# Reading a nanobody interface with an ATP-binding protein

The target is an ATP-binding protein from Pseudomonadota, or possibly one domain of it. The binder is a nanobody of 115 residues.

Target sequence: MNIQIADITLHIDESLDAENRARIETAIRAVDGVVSVHAQTDRPHLMIVGYNPEKTSSAAILEAATAQGIHAELIGL

Starting nanobody: QVQLQESGGGLVQPGGSLRLSCAASGSIDSYLLLGWYRQPPGKQREWVATILSDGIISYADSVKGRFAISRDNAKNTVYLQMNDLKPEDTAVYYCNAFSPSDYSWGQGTQVTVSS

In silico complex, binder last:
């Protein structure tokens, strides 16, 4: 089976420090099917998430983030 | 890249109201997310309110029921109506705008709530 990787951008409303940002990234990476999480230091409210859509969904990724007690929105690219 | 300028800040007594405006240098129609943040004295900038292009609005718990975000696309302006102000609302208030091609912040407007 060929693996297709989808990308989404997650916007986090709160201003997170590095420790809390790392906690959110870890929670997202733990979702089966997530292959990458990138956070740019000059855009601290954004995370770009790569995932295998046969294993997971953008909704599951959003839930993994919001379950950590933050407010977030999916921004598609 | 859009330029954002906040106005409407000032000194107000507890229980009072202010309306902040954020004027954009160009159209805000294409922005997916518009928001208000604030930086209290000696603290990190913290989230206040977000309005999405589809009209979904979210507020930080500390302002829910007291603050209202809105937008007027014809005037390229985002508003923050602040009611029942408290001393802990004292901060510099910033607006921001996000689209895939633009992530912009304003210069800020000071709000001081003091008797």
């Amino acid at each position: 089976m060929n693996i297709q990787i989808a990308d989404i951008t997650l916007h986090i409303d709160e201003s997170l420090d590095a420790e809390n940002r790392a906690r959110i990234e870890t929670a997202i990476r733990a979702v089966d099917g997530v292959v990458s999480v990138h956070a740019q230091t000059d855009r601290p409210h954004l995370m770009i998430v790569g995932y295998n859509p046969e294993k997971t969904s953008s909704a599951a990724i959003l839930e993994a983030a919001t379950a950590q007690g933050i407010h977030a929105e999916l921004i598609g690219l | 890249q859009v330029q954002l300028q906040e106005s409407g800040g000032g000194l107000v007594q507890p229980g009072g109201s202010l309306r902040l405006s954020c004027a954009a240098s160009g159209s805000i129609d294409s922005y997916l997310l518009l928001g208000w943040y604030r930086q209290p004295p000696g603290k990190q900038r913290e989230w206040v309110a977000t309005i999405l292009s589809d009209g979904i609005i979210s507020y930080a718990d500390s302002v829910k029921g007291r603050f209202a975000i809105s937008r007027d696309n014809a005037k390229n302006t985002v508003y923050l109506q602040m009611n029942d102000l408290k001393p802990e609302d004292t901060a510099v208030y910033y607006c921001n705008a996000f689209s895939p091609s633009d992530y912009s912040w304003g210069q800020g407007t000071q709000v001081t709530v003091s008797s």

The site on the target combines the strand residues His11, Ile12, Leu46 and Glu73 with the loop residues Asp13 to Ser15, Asp42 to His45, His71, Ile75 and Gly76. Numbering runs sequentially along each chain, without an antibody scheme.

Every structure here, and every verdict on whether binding rises, falls or holds, comes from computation rather than measurement. Each trial alters the running best, initially the starting nanobody, and is compared with it. All substitutions are in the binder, mostly in its three binding loops, CDR1 to CDR3.

## The three loops and the target's strands

What happens if CDR2 changes threonine 50 to leucine and leucine 52 to lysine?

Prediction: Binding is much weaker, and the model cannot place the variant reliably. The binder's Thr50 hydrogen-bonds to the target's Asp13, while Leu52 rests against the target's Glu73. Leucine has no hydroxyl to continue that bond, a plausible cost, though the two substitutions cannot be judged separately.

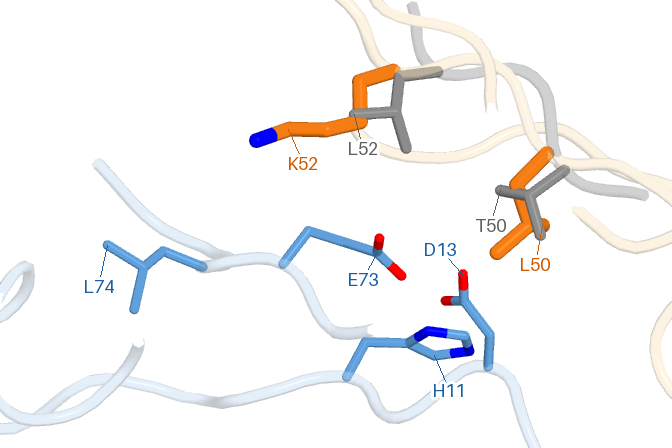
Threonine 50 to leucine and leucine 52 to lysine near the target's Asp13 and Glu73, with old side chains gray, new ones orange and target residues blue. Only one of the repeated predictions is pictured each time, with dashes for its possible hydrogen bonds; a bond that most other predictions lack is treated as absent in the text.

How does the binder respond to leucine 32 to alanine in CDR1 with tyrosine 103 to valine in CDR3?

Prediction: The pair is expected to reduce affinity sharply, and no dependable pose emerges. In the running best, Leu32 touches the target's Ile75, and Tyr103 lies against its Arg43 and His45. Both replacements are shorter and may leave those surfaces uncovered.

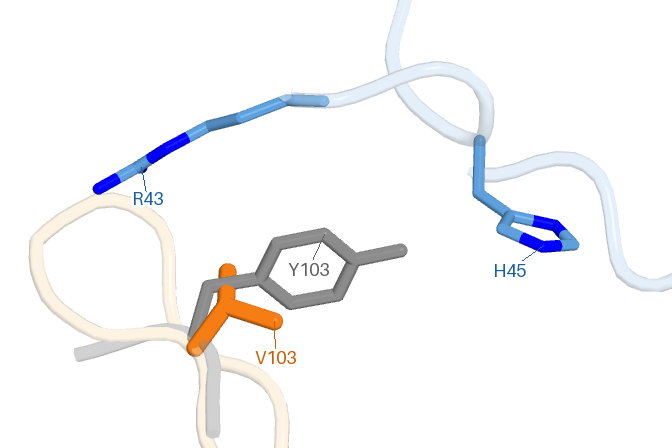
Tyrosine 103 to valine, overlaid on the earlier pose beside the target's Arg43 and His45.

What comes of leucine 32 to tyrosine together with phenylalanine 98 to tyrosine in CDR3?

Prediction: Predicted binding is far weaker, with the position of the binder left uncertain. Its Leu32 and Phe98 both meet the target's Ile75, and Phe98 also reaches Leu46. Added bulk and hydroxyl groups may suit this greasy patch poorly, but either tyrosine could be responsible.

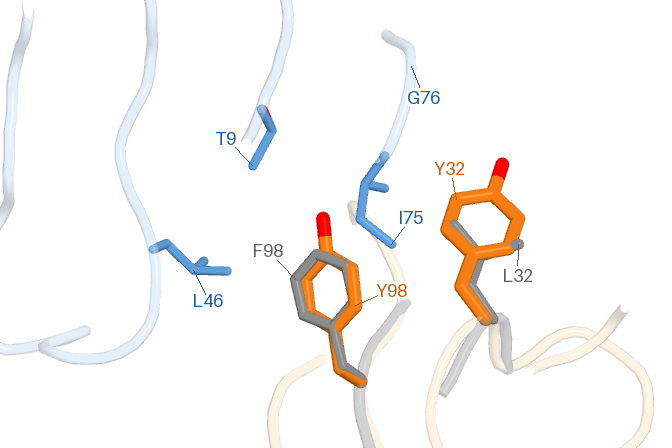
Phenylalanine 98 to tyrosine and leucine 32 to tyrosine, overlaid on the earlier pose near the target's Leu46 and Ile75.

What is the effect of leucine 33 to phenylalanine, alone in CDR1?

Prediction: Expected affinity falls steeply, and the complex no longer has a well-defined arrangement. The binder's Leu33 sits against the target's His11. Phenylalanine is also hydrophobic, so the likelier difficulty is shape: a broad, rigid ring may not fit where a branched chain does.

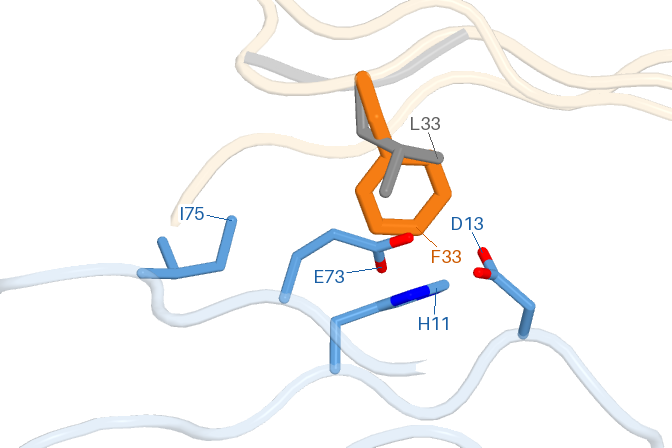
Leucine 33 to phenylalanine, overlaid on the earlier pose among the target's His11, Asp13, Glu73 and Ile75.

And leucine 33 to histidine?

Prediction: This too is expected to reduce affinity greatly, again without a trustworthy pose. Histidine offers a smaller, polar ring in place of the leucine that meets the target's His11. That both rings fare badly suggests a preference for leucine's aliphatic shape here.

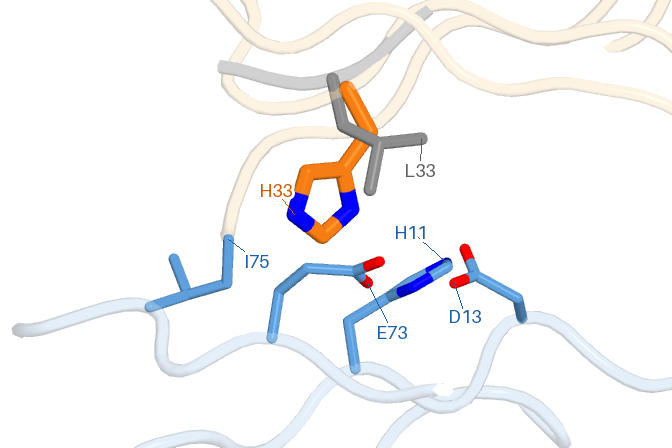
Leucine 33 to histidine, overlaid on the earlier pose near the target's His11 and Glu73.

What does phenylalanine 98 to isoleucine do by itself?

Prediction: Predicted binding is stronger, and this variant becomes the running best. The binder's Ile98 touches the same target residues as the phenylalanine, Leu46 and Ile75. With the partners unchanged, the gain may come from a compact, branched side chain nesting more comfortably against two aliphatic neighbours.

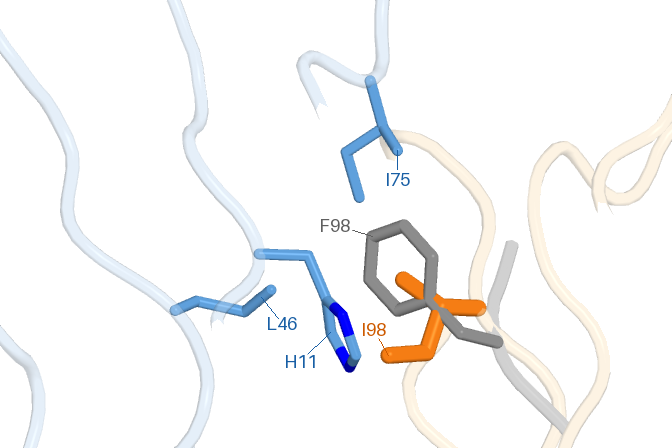
Phenylalanine 98 to isoleucine beside the target's His11, Leu46 and Ile75.

How does serine 58 to isoleucine in CDR2 fare alongside isoleucine 98 to threonine?

Prediction: Modelled binding is much weaker, and no convincing placement is found. The binder's Ser58 only grazes the target's Glu73, whereas Ile98 lies on its Leu46 and Ile75. The pair would put a hydrophobic group near an acid and a hydroxyl on a nonpolar patch, and either mismatch could matter.

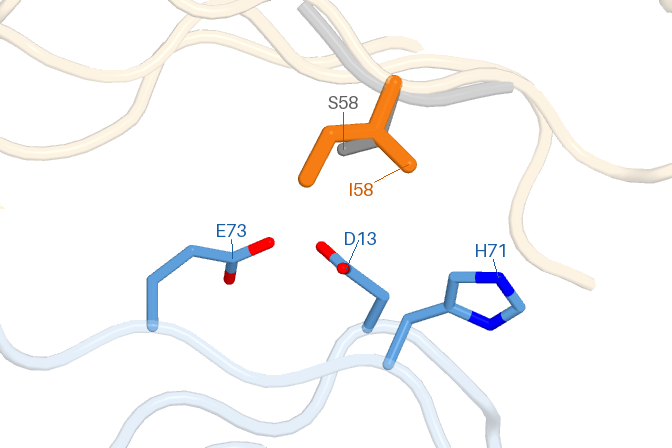
Serine 58 to isoleucine, overlaid on the earlier pose near the target's Asp13, His71 and Glu73.

What if CDR1 takes both leucine 32 to serine and leucine 33 to lysine?

Prediction: A large loss of affinity is expected, and the pose becomes unreliable. The two leucines contact the target's Ile75 and His11, respectively. Lysine might seem a match for the nearby acidic residues, but any such attraction apparently fails to offset making both positions polar.

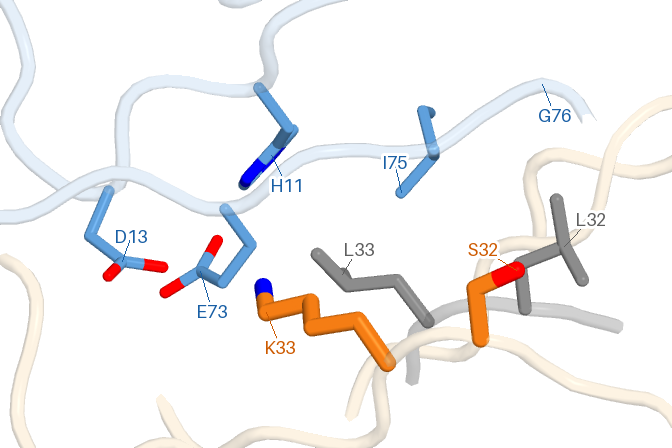
Leucine 32 to serine and leucine 33 to lysine near the target's His11, Asp13, Glu73 and Ile75.

Where do leucine 32 to phenylalanine and leucine 52 to proline lead?

Prediction: Together they are expected to enhance affinity, and both are carried forward. The leucines touch the target's Ile75 and Glu73, respectively, yet neither replacement keeps a steady contact. Instead, the binder's Leu33 gains contact with Glu73, and Thr50 now packs against Asp13 as well as bonding to it. The benefit may be indirect, through loop shape, and cannot be assigned to either substitution.

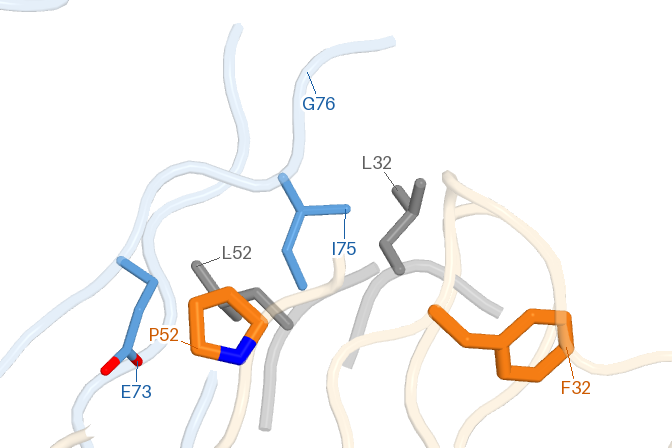
Leucine 32 to phenylalanine and leucine 52 to proline, with the target's Glu73, Ile75 and Gly76.

## Around the target's Asp13 and its Arg43 loop

What follows from threonine 50 to lysine with tyrosine 103 to lysine?

Prediction: Predicted binding is far weaker, with no settled pose. In the running best, Thr50 fits against the target's Asp13. The binder's Tyr103 now covers the target's Arg43, Pro44 and Leu46 and hydrogen-bonds to the His45 backbone. Lysine may be too long for position 50, and at 103 it would bring positive charge toward Arg43.

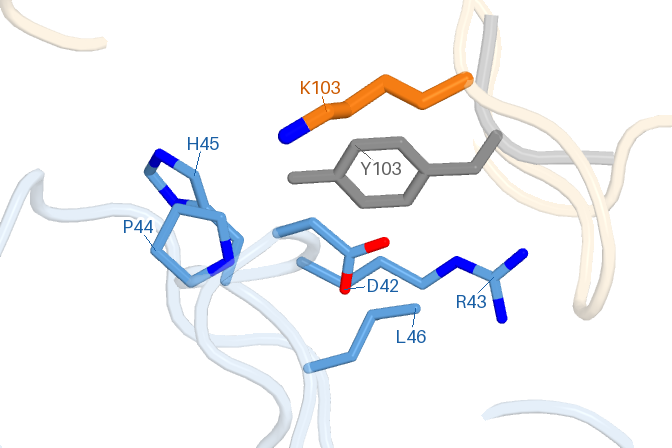
Tyrosine 103 to lysine beside the target's Asp42 to Leu46.

How much does tyrosine 103 to phenylalanine matter?

Prediction: It is expected to reduce affinity severely, leaving the docking in doubt. The only thing removed is a hydroxyl, since the ring that lies on the target's Arg43, Pro44 and Leu46 remains. This points to the hydrogen bond with the His45 backbone as an important anchor.

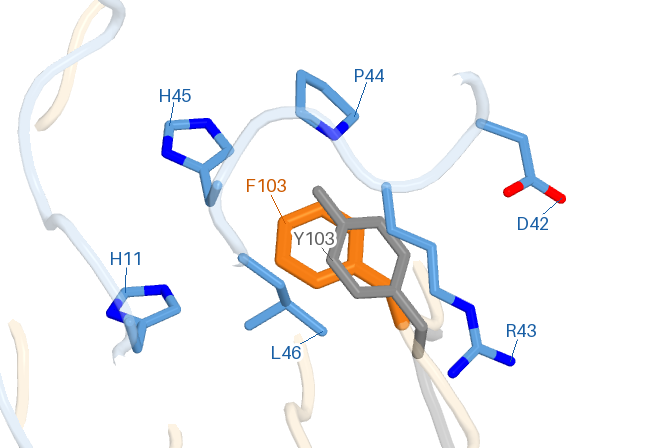
Tyrosine 103 to phenylalanine, overlaid on the earlier pose near the target's Arg43, Pro44, His45 and Leu46.

What about threonine 50 to histidine on its own?

Prediction: Computed binding is much weaker, and the binder has no clear placement. Histidine can donate a hydrogen bond, as Thr50 does to the target's Asp13, but its ring is larger and positions the donor differently. Size and geometry probably count here as well as polarity.

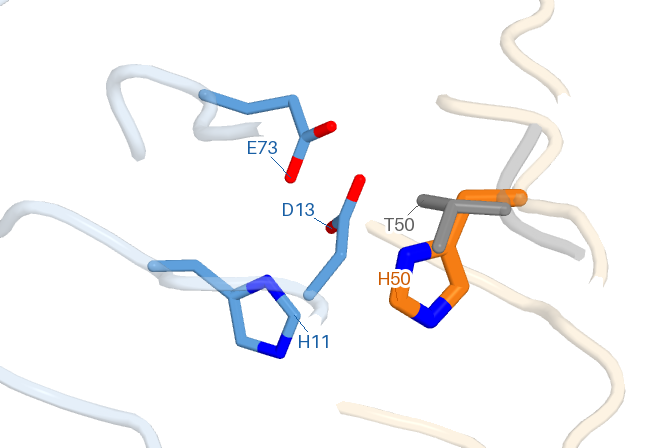
Threonine 50 to histidine near the target's His11, Asp13 and Glu73.

How does the design respond to tyrosine 103 to methionine?

Prediction: Expected affinity drops a long way, and no credible pose is obtained. Methionine is long and hydrophobic, but it has neither a flat ring to lay against the target's Arg43 and Pro44 nor a hydroxyl for the His45 backbone. Nonpolar bulk alone appears insufficient.

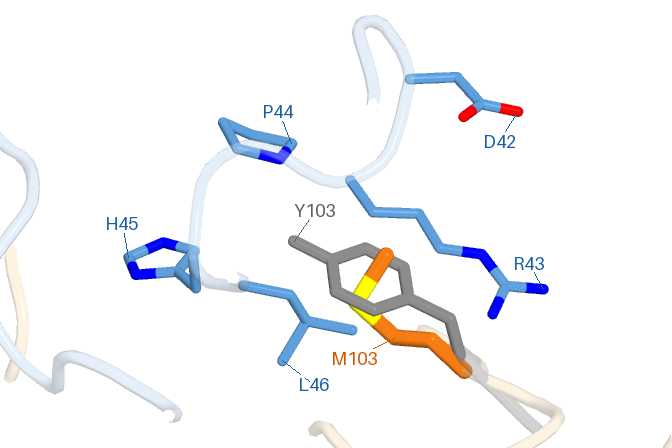
Tyrosine 103 to methionine, overlaid on the earlier pose beside the target's Asp42 to Leu46.

## CDR3 and its neighbours, from the target's Ile75 to Arg43

What results from leucine 33 to methionine plus proline 100 to lysine in CDR3?

Prediction: Predicted binding is much weaker. The binder's Met33 keeps leucine's contacts with the target's His11 and Glu73. Its Lys100, however, gives up proline's contact with Ile75 and merely brushes Gly76, which the binder's Phe32 now touches. Losing proline's packing and rigidity is a plausible cause, although methionine may also fit less well.

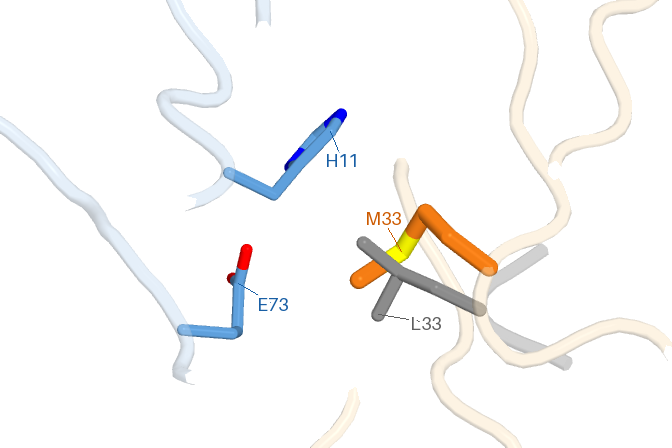
Leucine 33 to methionine beside the target's His11 and Glu73.

What happens with proline 100 to arginine and tyrosine 103 to glutamine?

Prediction: These are expected to reduce affinity heavily, and the model does not resolve a pose. The binder's Pro100 rests on the target's Ile75, and Tyr103 spans Arg43 to Leu46. Two flexible polar chains replace two rings, which may loosen CDR3 on both patches.

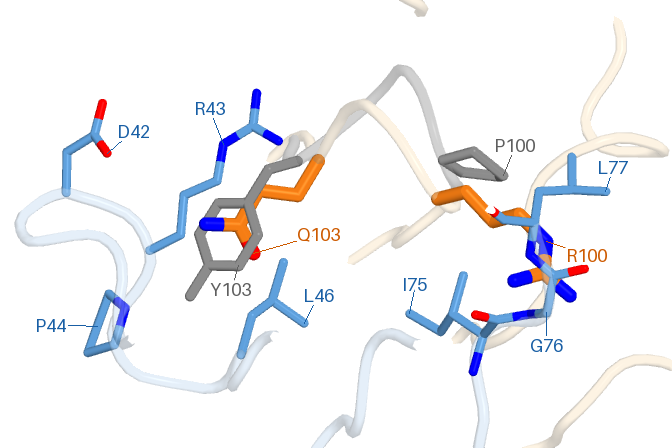
Proline 100 to arginine and tyrosine 103 to glutamine, overlaid on the earlier pose near the target's Arg43, Leu46 and Ile75.

How do tyrosine 31 to glutamine in CDR1 and isoleucine 98 to valine turn out?

Prediction: Modelled binding is stronger, so the pair enters the running best. The binder's position 31 has no lasting target contact before or after. Its Val98 stays on the target's Ile75 but no longer reaches Leu46. These contacts do not explain the gain, and neither substitution is tested alone.

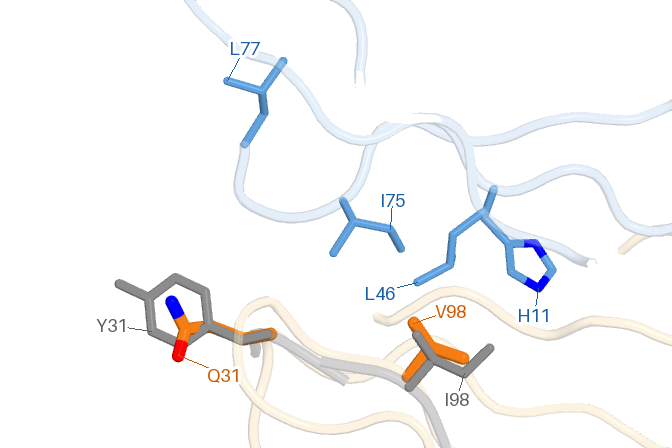
Tyrosine 31 to glutamine and isoleucine 98 to valine, with the target's His11, Leu46, Ile75 and Leu77.

Within CDR3, what comes of asparagine 96 to arginine and tyrosine 103 to glutamate?

Prediction: Predicted binding is weaker. Where Asn96 hardly reaches the target's His11, Arg96 hydrogen-bonds to it and touches His45, while Glu103 forms a salt bridge with the target's Arg43. However, tyrosine's packing and backbone bond disappear, as does the contact between the binder's Trp105 and His45. The new polar interactions seem not to repay those losses.

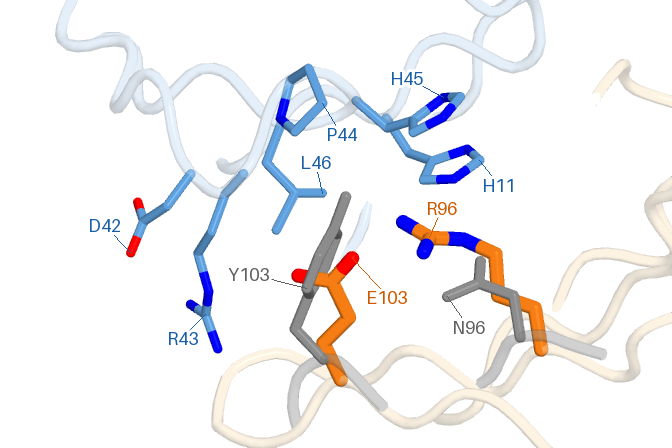
Asparagine 96 to arginine and tyrosine 103 to glutamate near the target's His11, Arg43 and His45.

What if threonine 50 to serine accompanies tyrosine 103 to phenylalanine?

Prediction: The combination is expected to reduce affinity greatly. The binder's Ser50 preserves the hydrogen bond to the target's Asp13 but loses threonine's packing, and Phe103 touches only Arg43. The binder's Trp105 leaves the target's His45, though Val98 picks up His11. The result fits the earlier loss with Phe103 alone, so serine's share is unclear.

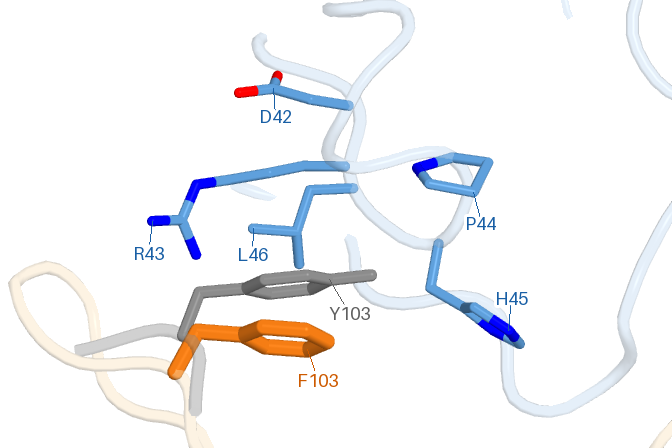
Tyrosine 103 to phenylalanine beside the target's Asp42 to Leu46.

And serine 99 to phenylalanine in CDR3, paired with tyrosine 103 to glutamate?

Prediction: Computed binding is weaker. Like serine, Phe99 only skims the target's Ile75, and Glu103 makes just glancing contact with Arg43, Pro44 and His45. Elsewhere, the binder's Asp102 forms a salt bridge with Arg43, its Val98 touches the target's His11, and its Pro100 backbone hydrogen-bonds to the target's Thr9. These additions apparently cannot replace the hold of Tyr103.

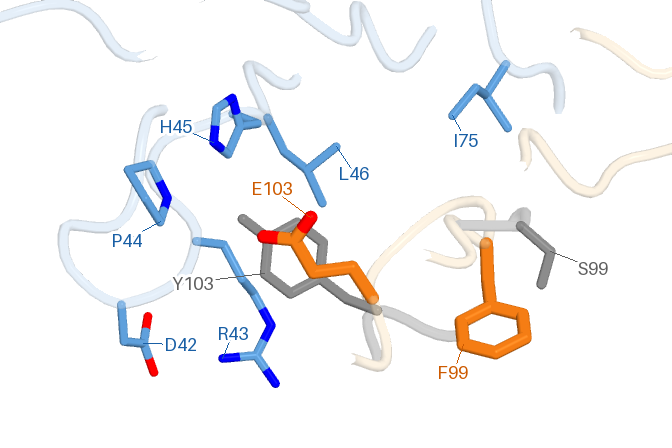
Serine 99 to phenylalanine and tyrosine 103 to glutamate near the target's Arg43, His45 and Ile75.

## The whole interface

The overall best design carries tyrosine 31 to glutamine, leucine 32 to phenylalanine, leucine 52 to proline and phenylalanine 98 to valine, the last by way of isoleucine. Its predicted binding is much stronger than that of the starting nanobody, and its interface is modelled with confidence.

Final nanobody: QVQLQESGGGLVQPGGSLRLSCAASGSIDSQFLLGWYRQPPGKQREWVATIPSDGIISYADSVKGRFAISRDNAKNTVYLQMNDLKPEDTAVYYCNAVSPSDYSWGQGTQVTVSS

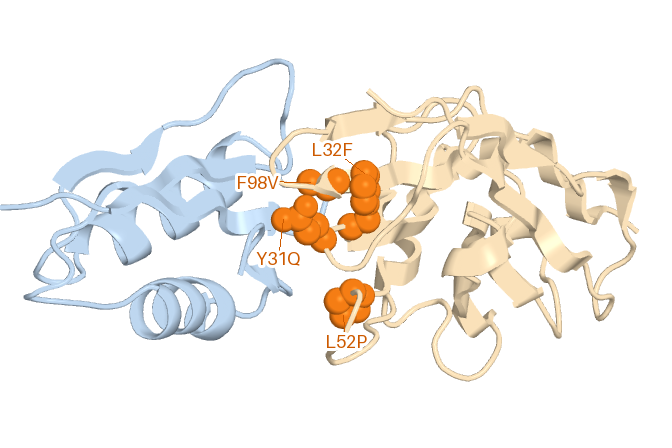
The whole final complex, with the target pale blue, the binder pale orange and side chains that differ from the start as orange spheres.

What does this target want from a binder?

The predictions favor tyrosine at binder position 103, with its ring on the target's Arg43, Pro44 and Leu46 and a hydrogen bond to the His45 backbone. They favor the small hydrogen-bond donor Thr50 at the target's Asp13, and the aliphatic Leu33 against His11, Glu73 and Ile75. Compact nonpolar residues suit the target's Ile75: isoleucine or valine at binder position 98, and proline at 100. Gln31, Phe32 and Pro52 belong to favored pairs but make no steady target contact.

The binder's framework supplies much of the rest, though no trial tests it. Its Tyr37 and Arg45 hydrogen-bond to the target's Asp13 and Ser15, respectively, and its Trp47 covers Asp13, Glu14 and His71. Its Trp105 rests on the target's His45, while Ser58 in CDR2 touches His71.

The predictions argue against rings at binder position 33, bulk at 50, and any of the tested replacements for Tyr103, even one that gains a salt bridge. With less certainty, because the evidence comes from paired substitutions, they also discourage hydroxyl groups at 98 and long, positively charged side chains at 100.